Mutating a nanobody against a CatB-related O-acetyltransferase

The target is a CatB-related O-acetyltransferase from Pseudomonadota. The site is a largely helical patch near its C-terminus, where acidic side chains lie beside exposed hydrophobic ones. All structures and binding outcomes here are computer predictions, not measurements.

Target sequence: MSLFKKKTDNRLKGVTKIGAGNPNISLGSYSYMGKLSLYCWKDGYSLSIGRYCSLATELTVILGGEHDIDWVSTYPFISNWNMKHIEHKNTPKCRGNIVIEDDVWIGHGVTLLSGTTIGTGSVIGANTVIRGNIPPYSIVCGNPAKIIRKRFDEQLCKKLLESKWWMMDKDELSPFVEFMDQPLLFLERLSQK

Starting binder, a 116-residue nanobody: QVQLQESGGGLVQAGGSLRLSCAASGNTSEIFFMGWYRQAPGKEREFVAGIVRGYTNYADSVKGRFTISRDNAKNTVYLQMNSLKPEDTAVYYCAARYLTELEYYWGQGTQVTVSS

Predicted starting complex, target first:
């Protein structure tokens, strides 16, 4: 083994990259997506999407472009006027990579801002603008985004997280799919020896 | 970290039976998945049968003819293959996986040839 083959992932054909950056994008096994506009102006940033995610269409991902609101102006004079003799202190920023964990459902028209993490099992309602860290199993809607509730009570969410069922491949998970509508039974069957 | 050794392959007439064995050694206590895959010449490796927590799963092409079982005391998984057909001809590979790892561990394979 001397070289790793680089995969071409046809599921990413709906991604339109906008801006001068060349962001890394990855989509975990069994996940699917529609059209997504990915804005990125600098190299070194990424959008990673975990396993078993259901991403709708008309999504917007913004990796960077955050202007300074505490300076005299929000206009990035140094960058736009190519003022190389001035240290690049007001270059628009990226707050970090965007991470979508596992088993996440993202509705139509959602916008994801830099530095966002969406925890496993969460649901993002249509046209939501997401900022920050969304805990696992959260239902989130709106702009500004708000956590409406958890999908399940706290104990069930914990047990589902501990099960790591999304780490199973199709050949492993298939015997348990018939129990997916009964979370406690699903967990009971998964824990049998 | 786990090592897998297949045995039991060979030449058999259509309609006949074979039993494959896969003995696991090394770090066997936390193996989550064990199963059988097969690869015919010029084709991709395909799933045959697997076992997770005592639950079995089979490819549609072998349901009702093949049975997977596990002997936990011997760390061995068996594939009983009945009513064999020429299209079952392939190299059969044992596979194992830990839940916390994405990579599969593979045996070296055992040839099964079903003649008309």
């Amino acid at each position: 083994m001397s070289l790793f083959k680089k995969k071409t992932d046809n599921r990413l054909k709906g991604v339109t990259k906008i801006g001068a950056g060349n962001p890394n994008i990855s989509l975990g096994s069994y996940s699917y997506m529609g059209k997504l506009s990915l804005y990125c102006w600098k190299d070194g940033y990424s959008l990673s999407i975990g396993r078993y995610c259901s991403l709708a269409t008309e999504l917007t991902v913004i990796l960077g472009g955050e202007h300074d609101i505490d300076w005299v102006s929000t206009y990035p004079f140094i960058s736009n006027w190519n003022m190389k003799h001035i240290e690049h202190k007001n270059t628009p920023k990226c707050r970090g990579n965007i991470v979508i964990e596992d088993d996440v459902w993202i509705g139509h028209g959602v916008t994801l801002l830099s530095g966002t993490t969406i925890g496993t099992g969460s649901v993002i309602g249509a046209n939501t603008v997401i900022r920050g860290n969304i805990p696992p199993y959260s239902i989130v809607c709106g702009n500004p985004a708000k956590i409406i509730r958890k999908r399940f009570d706290e104990q069930l969410c914990k047990k589902l997280l501990e099960s790591k069922w999304w780490m199973m491949d199709k050949d492993e998970l298939s015997p348990f799919v018939e129990f997916m509508d009964q979370p406690l039974l699903f967990l009971e069957r998964l824990s049998q020896k | 970290q786990v090592q897998l050794q297949e045995s039991g392959g060979g030449l058999v007439q259509a309609g006949g039976s074979l039993r494959l064995s896969c003995a696991a050694s090394g770090n066997t206590s936390e193996i989550f998945f064990m199963g059988w895959y097969r690869q015919a010449p010029g084709k991709e490796r395909e799933f045959v049968a697997g076992i997770v927590r005592g639950y079995t799963n089979y490819a549609d092409s072998v349901k009702g003819r093949f049975t997977i079982s596990r002997d936990n005391a011997k760390n061995t998984v068996y594939l009983q293959m009945n009513s064999l057909k020429p299209e079952d001809t392939a190299v059969y590979y044992c596979a194992a996986r830990y839940l916390t790892e994405l990579e599969y561990y593979w045996g070296q394979g055992t040839q099964v040839t079903v003649s008309s």

Numbering runs sequentially along each chain, so it may differ from standard antibody numbering. Mutations are always in the binder, and each variant is compared with the parent, meaning the best design up to that point.

In the starting model, the target's acidic residues are well surrounded. Target D171 hydrogen bonds to framework Y37, lies against framework F47, and offers its backbone to N57 of CDR2. Target E172 forms a salt bridge with the binder's R97 and rests against F33 and V52, while Y104 hydrogen bonds to both it and target D169. Elsewhere, CDR1 touches target M168, CDR2 covers target P175 and F176 and reaches Q192, and CDR3 lies over target M167.

The first variant is Y55M, in CDR2, and its complex with the target is predicted to be tighter than the parent's. The tyrosine sits against target P175, F176 and R189 and hydrogen bonds to Q192. Methionine gives up R189 and Q192, keeps P175 and F176, and reaches F179, while binder L102 loosens its contact with target M167. A flexible, nonpolar chain probably fits this cluster of proline and phenylalanines well enough to outweigh the lost hydrogen bond. Y55M becomes the parent.

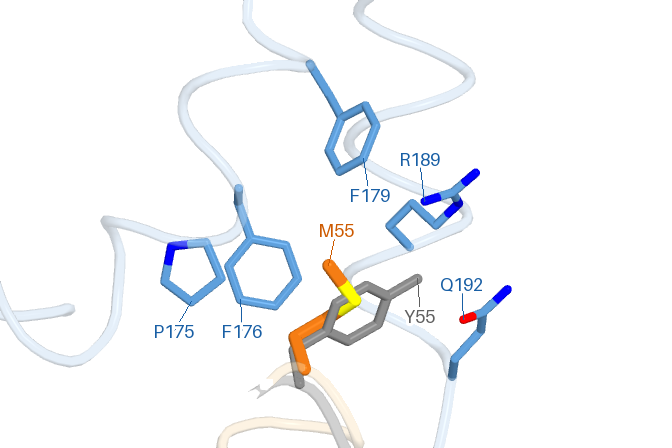
Y55M beside target P175, F176, F179, R189 and Q192, with the old side chain in gray, the new one in orange and target residues in blue. In every panel, a dashed line is a polar contact in that particular model; the description keeps to bonds found in a majority of the models.

With L99A, in CDR3, predicted binding goes down sharply. Leucine 99 lies against target M167 in the parent, and the alanine variant cannot be placed on the target with any confidence. A methyl group has little reach, so the likely cost is CDR3's hold on this side of the site.

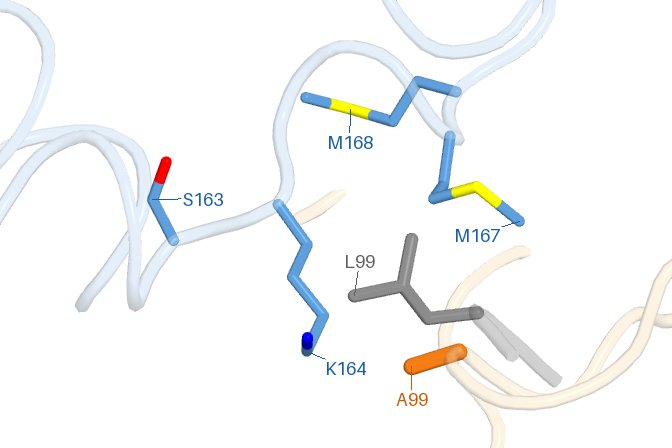
L99A laid onto the parent's pose, with target S163, K164, M167 and M168.

For R53S+G54E+L99V, the predicted change is a large decrease in binding. In the parent, R53 leans on target L190 and Q192, G54 makes no lasting contact, and L99 covers target M167. The variant has no reliable binding geometry. Valine shortens position 99, as alanine does, and glutamate removes a glycine's backbone freedom, but the three mutations cannot be judged separately here.

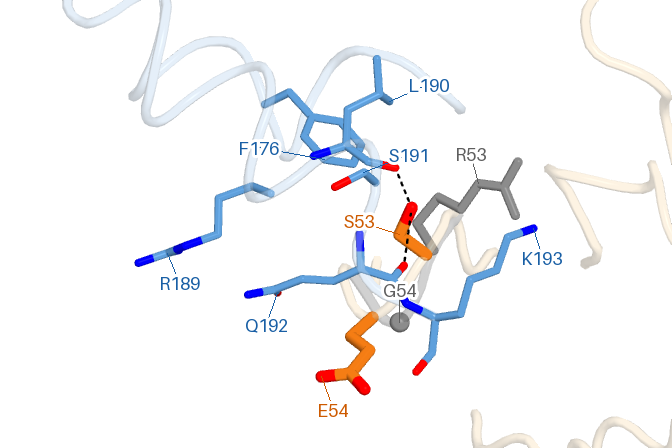
R53S and G54E near target F176 and residues R189 through K193.

The model estimates that F33V, in CDR1, greatly diminishes binding. The parent's phenylalanine lies against target E172, and with valine no convincing complex emerges. Glutamate has a nonpolar stem that a broad ring can cover, and a short, branched side chain probably leaves a gap there.

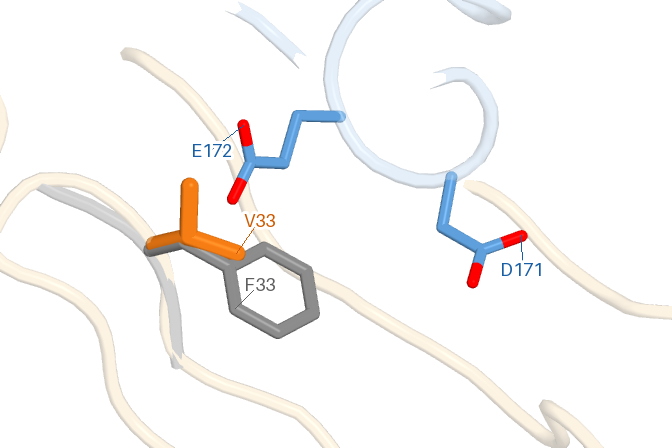
F33V overlaid on the parent's pose, next to target D171 and E172.

Binding-wise, the neighboring F32I variant is predicted to be impaired. Isoleucine still touches target M168, as phenylalanine does, but binder L99 loses its contact with target M167. Methionine often packs well against aromatic rings, so isoleucine may be a poorer partner that also shifts how CDR3 sits.

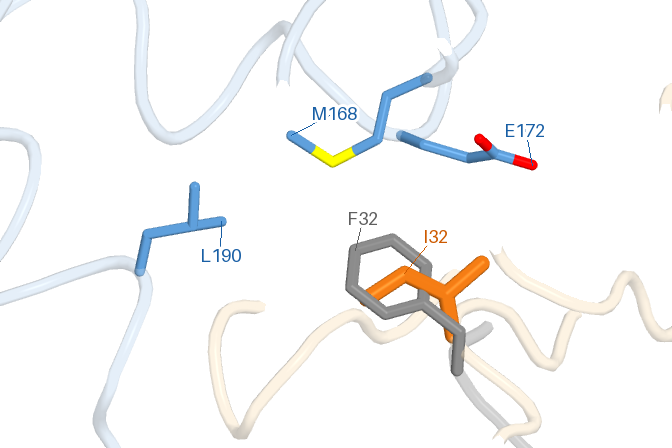
F32I with target M168, E172 and L190.

The complex carrying L102T, in CDR3, is likely no different in strength from the parent's. Leucine only grazes target R51 and M167, and threonine makes no consistent contact. There seems to be little to lose at this position, and the parent keeps its leucine.

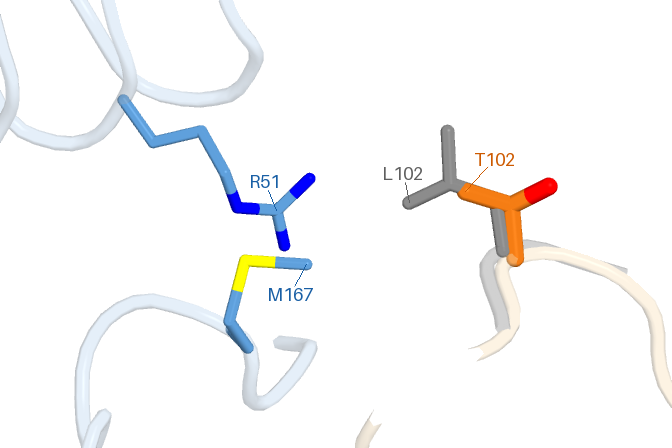
L102T near target R51 and M167.

With G54P+T56K+L102F, expected binding goes down. Proline 54 gains a contact with target Q192, and lysine 56 brushes target P175 just as threonine does. Phenylalanine 102 settles against target R51 and M167, and binder F32 picks up target E172. The added contacts do not explain the loss. Proline might strain CDR2, but no variant tests it alone.

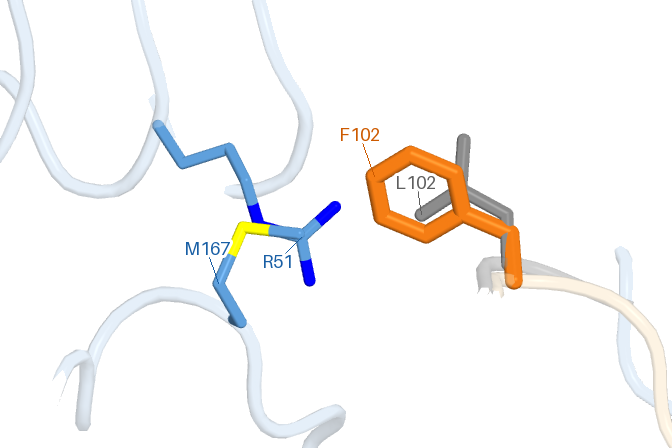
L102F, one mutation of this variant, with target R51 and M167.

The prediction for V52M+M55L+N57G, all in CDR2, is a large decrease, and the model finds no dependable pose. In the parent, V52 sits against target E172 and F176, M55 covers the hydrophobic cluster, and N57 touches target P175 while bonding to the D171 backbone. Methionine could crowd position 52, leucine is branched and has less reach at 55, and glycine has no side chain to offer at 57. Any or all of these could matter.

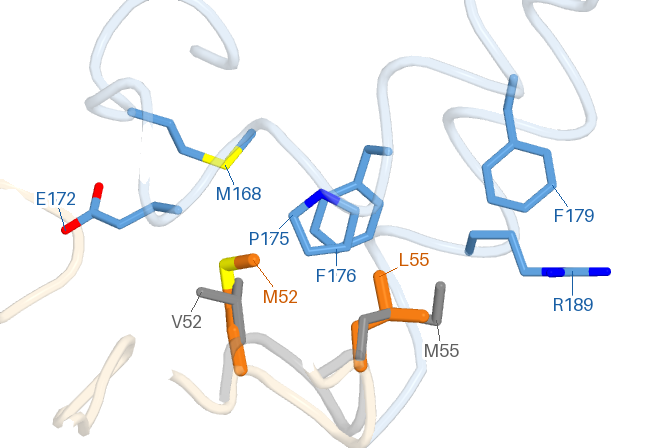
M55L and V52M laid onto the parent's pose, with target M168, E172, P175, F176, F179 and R189.

Our model estimates that T56I+N57H+R97Y severely weakens binding. T56 only skims target P175, but N57 bonds to the target's D171 backbone, and R97 both pairs with target E172 and bonds to the M167 backbone. The variant does not dock convincingly. Tyrosine cannot form a salt bridge and histidine presents its polar atoms differently from asparagine, so those two are the likelier causes, though neither is isolated.

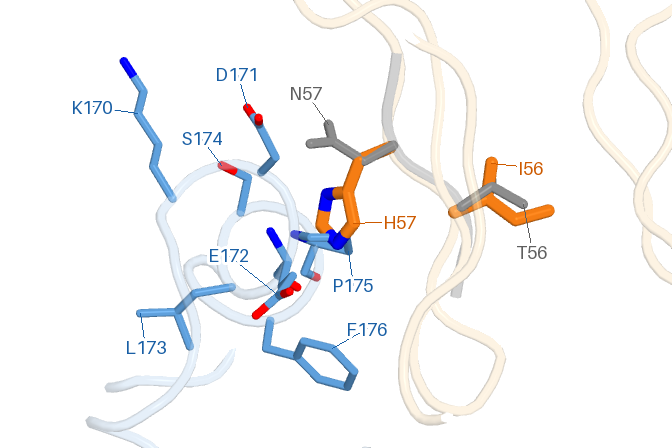
N57H and T56I superimposed on the parent's pose, beside target K170 through F176.

In predicted binding, the N57D variant is badly impaired, and its position on the target becomes uncertain. Aspartate is nearly the same shape as asparagine, but it cannot donate a hydrogen bond, as the parent's amide presumably does to the backbone carbonyl of target D171. It also brings negative charge to an acidic surface. Either effect would explain why so small a change costs so much.

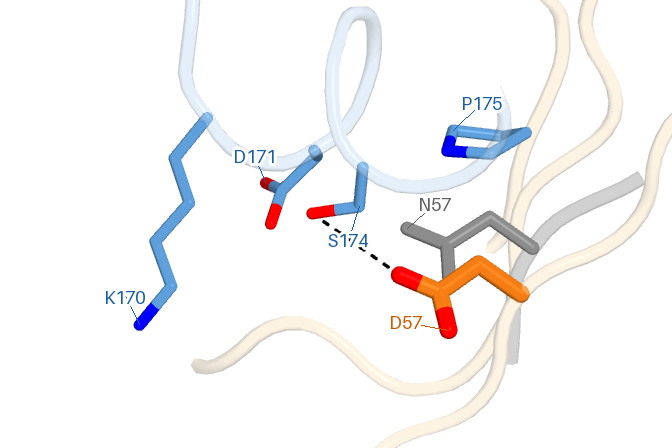
N57D with target K170, D171, S174 and P175.

The complex with R97D, in CDR3, is likely far looser than the parent's. Arginine supplies the salt bridge to target E172 and the hydrogen bond to the M167 backbone, and the aspartate variant yields no trustworthy pose. A short acid can replace neither interaction and is probably repelled by target D169 and E172.

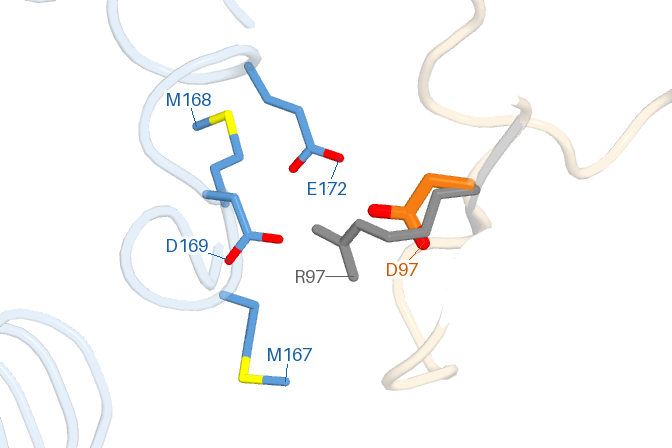
R97D placed on the parent's pose, with target M167, M168, D169 and E172.

With F33L+R97D+Y104W, predicted binding drops steeply, again without a credible complex. All three original residues meet target E172: F33 by packing, R97 by charge and Y104 by a hydrogen bond, alongside its bond to target D169. Since R97D alone is enough for a loss of this kind, the variant says little about leucine at 33 or tryptophan at 104.

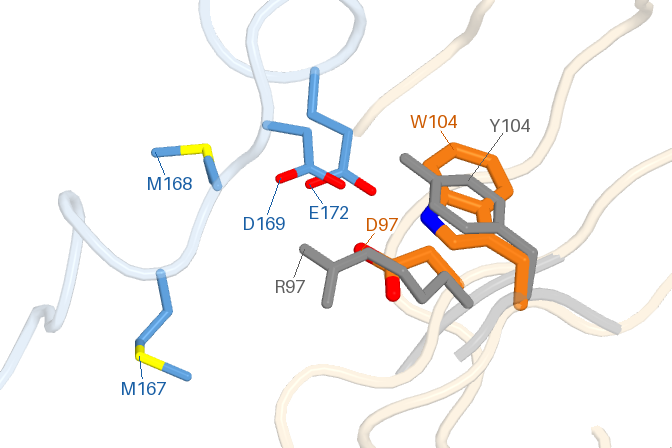
R97D and Y104W laid onto the parent's pose, with target M167, M168, D169 and E172.

For T56S, in CDR2, the computed change in binding is essentially none. Both side chains make only glancing contact with target P175, so threonine's extra methyl group appears to add little. Binder M55 slips off target F179 without an evident penalty. The parent stays as it is.

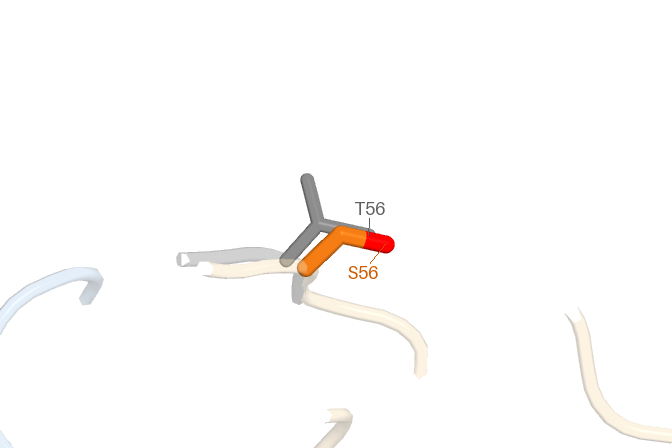
T56S, with no target residue close enough to be drawn.

The model estimates that R53S+L99R+E101S greatly boosts binding. Serine 53 keeps arginine's contacts with target L190 and Q192 and adds hydrogen bonds to their backbones, plausibly because a small residue lets CDR2 come closer. Arginine 99 trades leucine's packing on target M167 for a hydrogen bond to the backbone of target S163. Serine 101 lightly touches M167, where glutamate has no stable contact. Around them, binder T100 now meets target K164 and L102 meets target R51, while R97 lies more closely along E172 and gives up its bond to the M167 backbone.

The net charge also becomes more positive, which may suit the acidic site. No single mutation can take the credit, and R53S also appears in the much weaker R53S+G54E+L99V, so its company matters. Position 99 evidently need not be hydrophobic, and reach may be what alanine and valine lack. All three mutations join Y55M in the new parent.

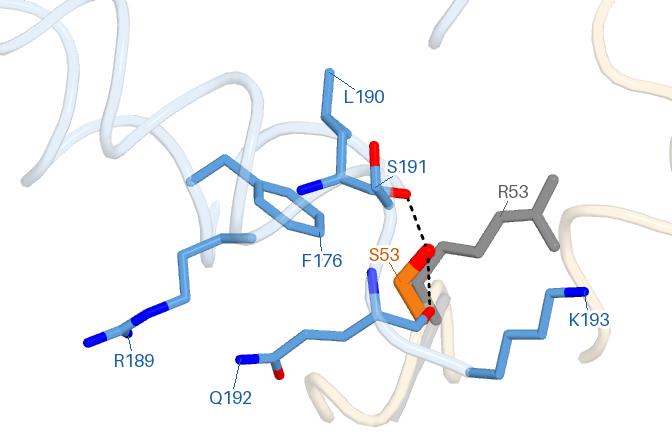
R53S, one mutation of this variant, with target F176 and residues R189 through K193.

Binding-wise, T100W in CDR3 is predicted to be heavily impaired. Threonine rests against target K164, whereas tryptophan loses that contact and only grazes M167. The bulky indole probably cannot fit where threonine sits, and may disturb the loop that carries R99.

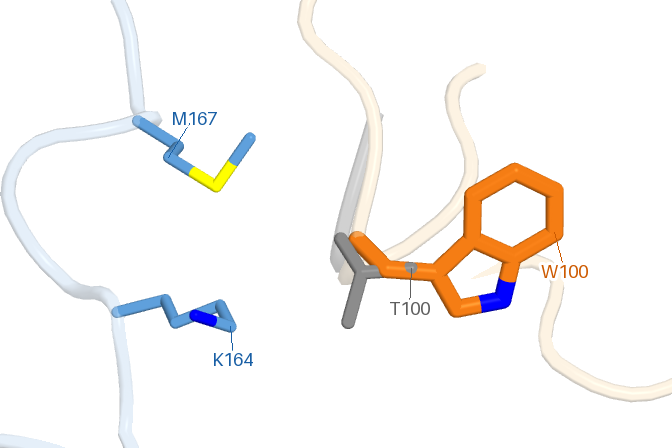
T100W with target K164 and M167.

The complex bearing F33D+M55R+N57R is likely much looser than the parent's, and the model cannot settle on a pose. Aspartate replaces the ring against target E172 with a like charge. One arginine replaces methionine on target P175, F176 and F179, and the other replaces the compact amide at the D171 backbone. Each is a plausible mismatch, and adding positive charge is clearly no guarantee of a better prediction.

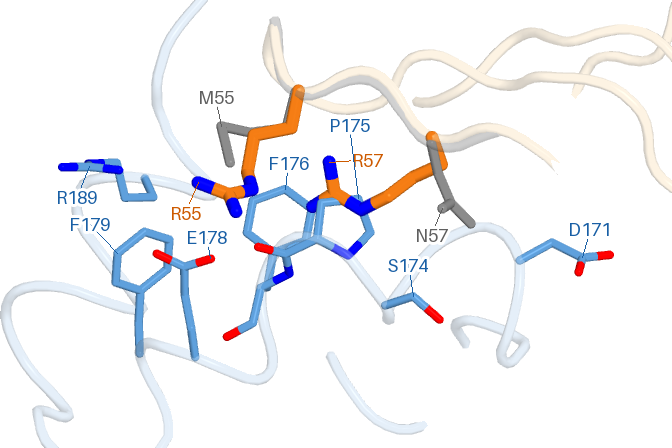
M55R and N57R overlaid on the parent's pose, with target D171, S174, P175, F176, E178, F179 and R189.

With E30S, in CDR1, predicted binding stays put. Neither residue keeps up a contact with the target, so removing a negative charge away from the interface seems to achieve little. The mutation is not kept.

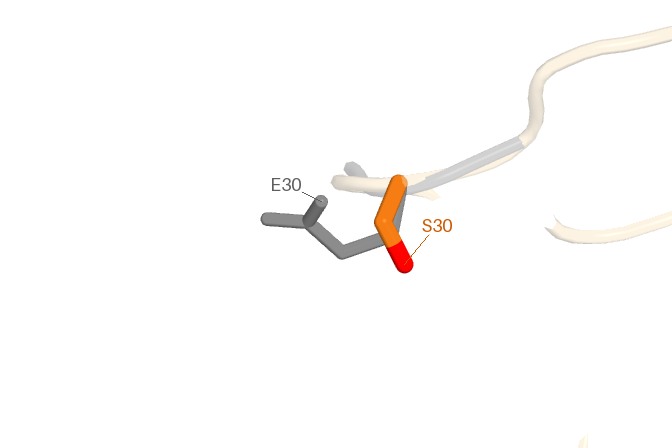
E30S, with no target residue near enough to be shown.

For F33Y, the model reports no real change in binding. Tyrosine lies against target E172 as phenylalanine does, and binder T100 loses its contact with target K164 at no apparent cost. Set beside F33V, this suggests that the ring is what counts and that a hydroxyl is tolerated. The parent retains phenylalanine.

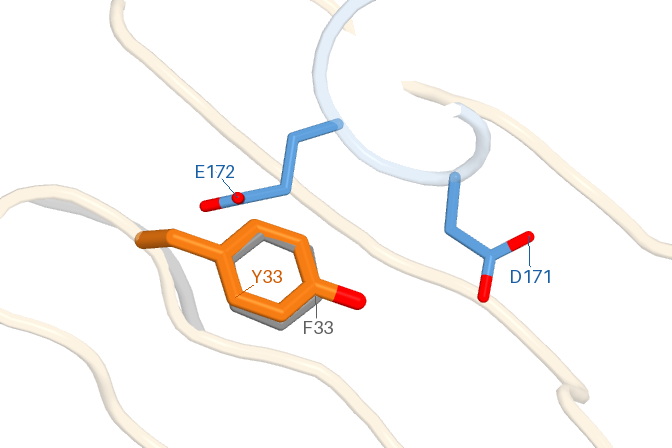
F33Y next to target D171 and E172.

The best design overall is the starting nanobody with R53S+Y55M+L99R+E101S. It is predicted to bind far better than the start, though confidence in its modelled interface is only moderate.

Final sequence: QVQLQESGGGLVQAGGSLRLSCAASGNTSEIFFMGWYRQAPGKEREFVAGIVSGMTNYADSVKGRFTISRDNAKNTVYLQMNSLKPEDTAVYYCAARYRTSLEYYWGQGTQVTVSS

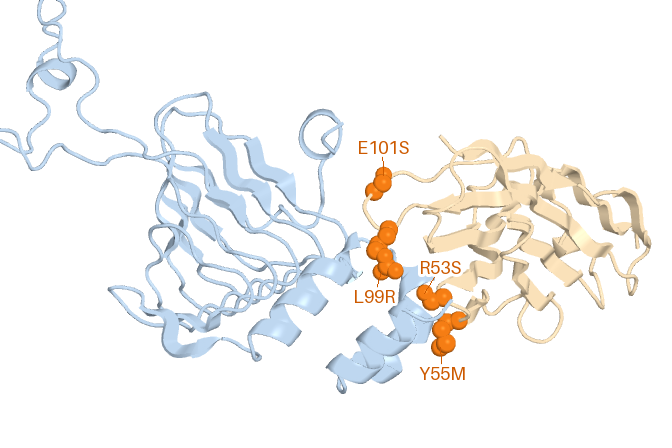
The whole final complex, with the target in pale blue, the binder in pale orange and the side chains that differ from the start as orange spheres.

The predictions favor a binder that surrounds the target's D169, D171 and E172 with well-matched partners: arginine at 97, an aromatic ring at 33 and a neutral amide at 57. Binder Y37, F47, V52 and Y104 complete that core in the model, although none is tested alone. Next to it, they favor flexible, nonpolar methionine at 55 on target P175, F176 and F179, and phenylalanine over isoleucine at 32 on target M168. At the edges, the preferred combination is serine at 53 against the target's L190 and Q192 backbone, a long arginine at 99 reaching the S163 backbone, and serine at 101.

The changes to avoid, by these predictions, are acids at binder positions 57 and 97, small side chains at 33 and 99, and a bulky ring at 100. Positions 30, 56 and 102 accept the small polar replacements tried, with no expected gain in binding.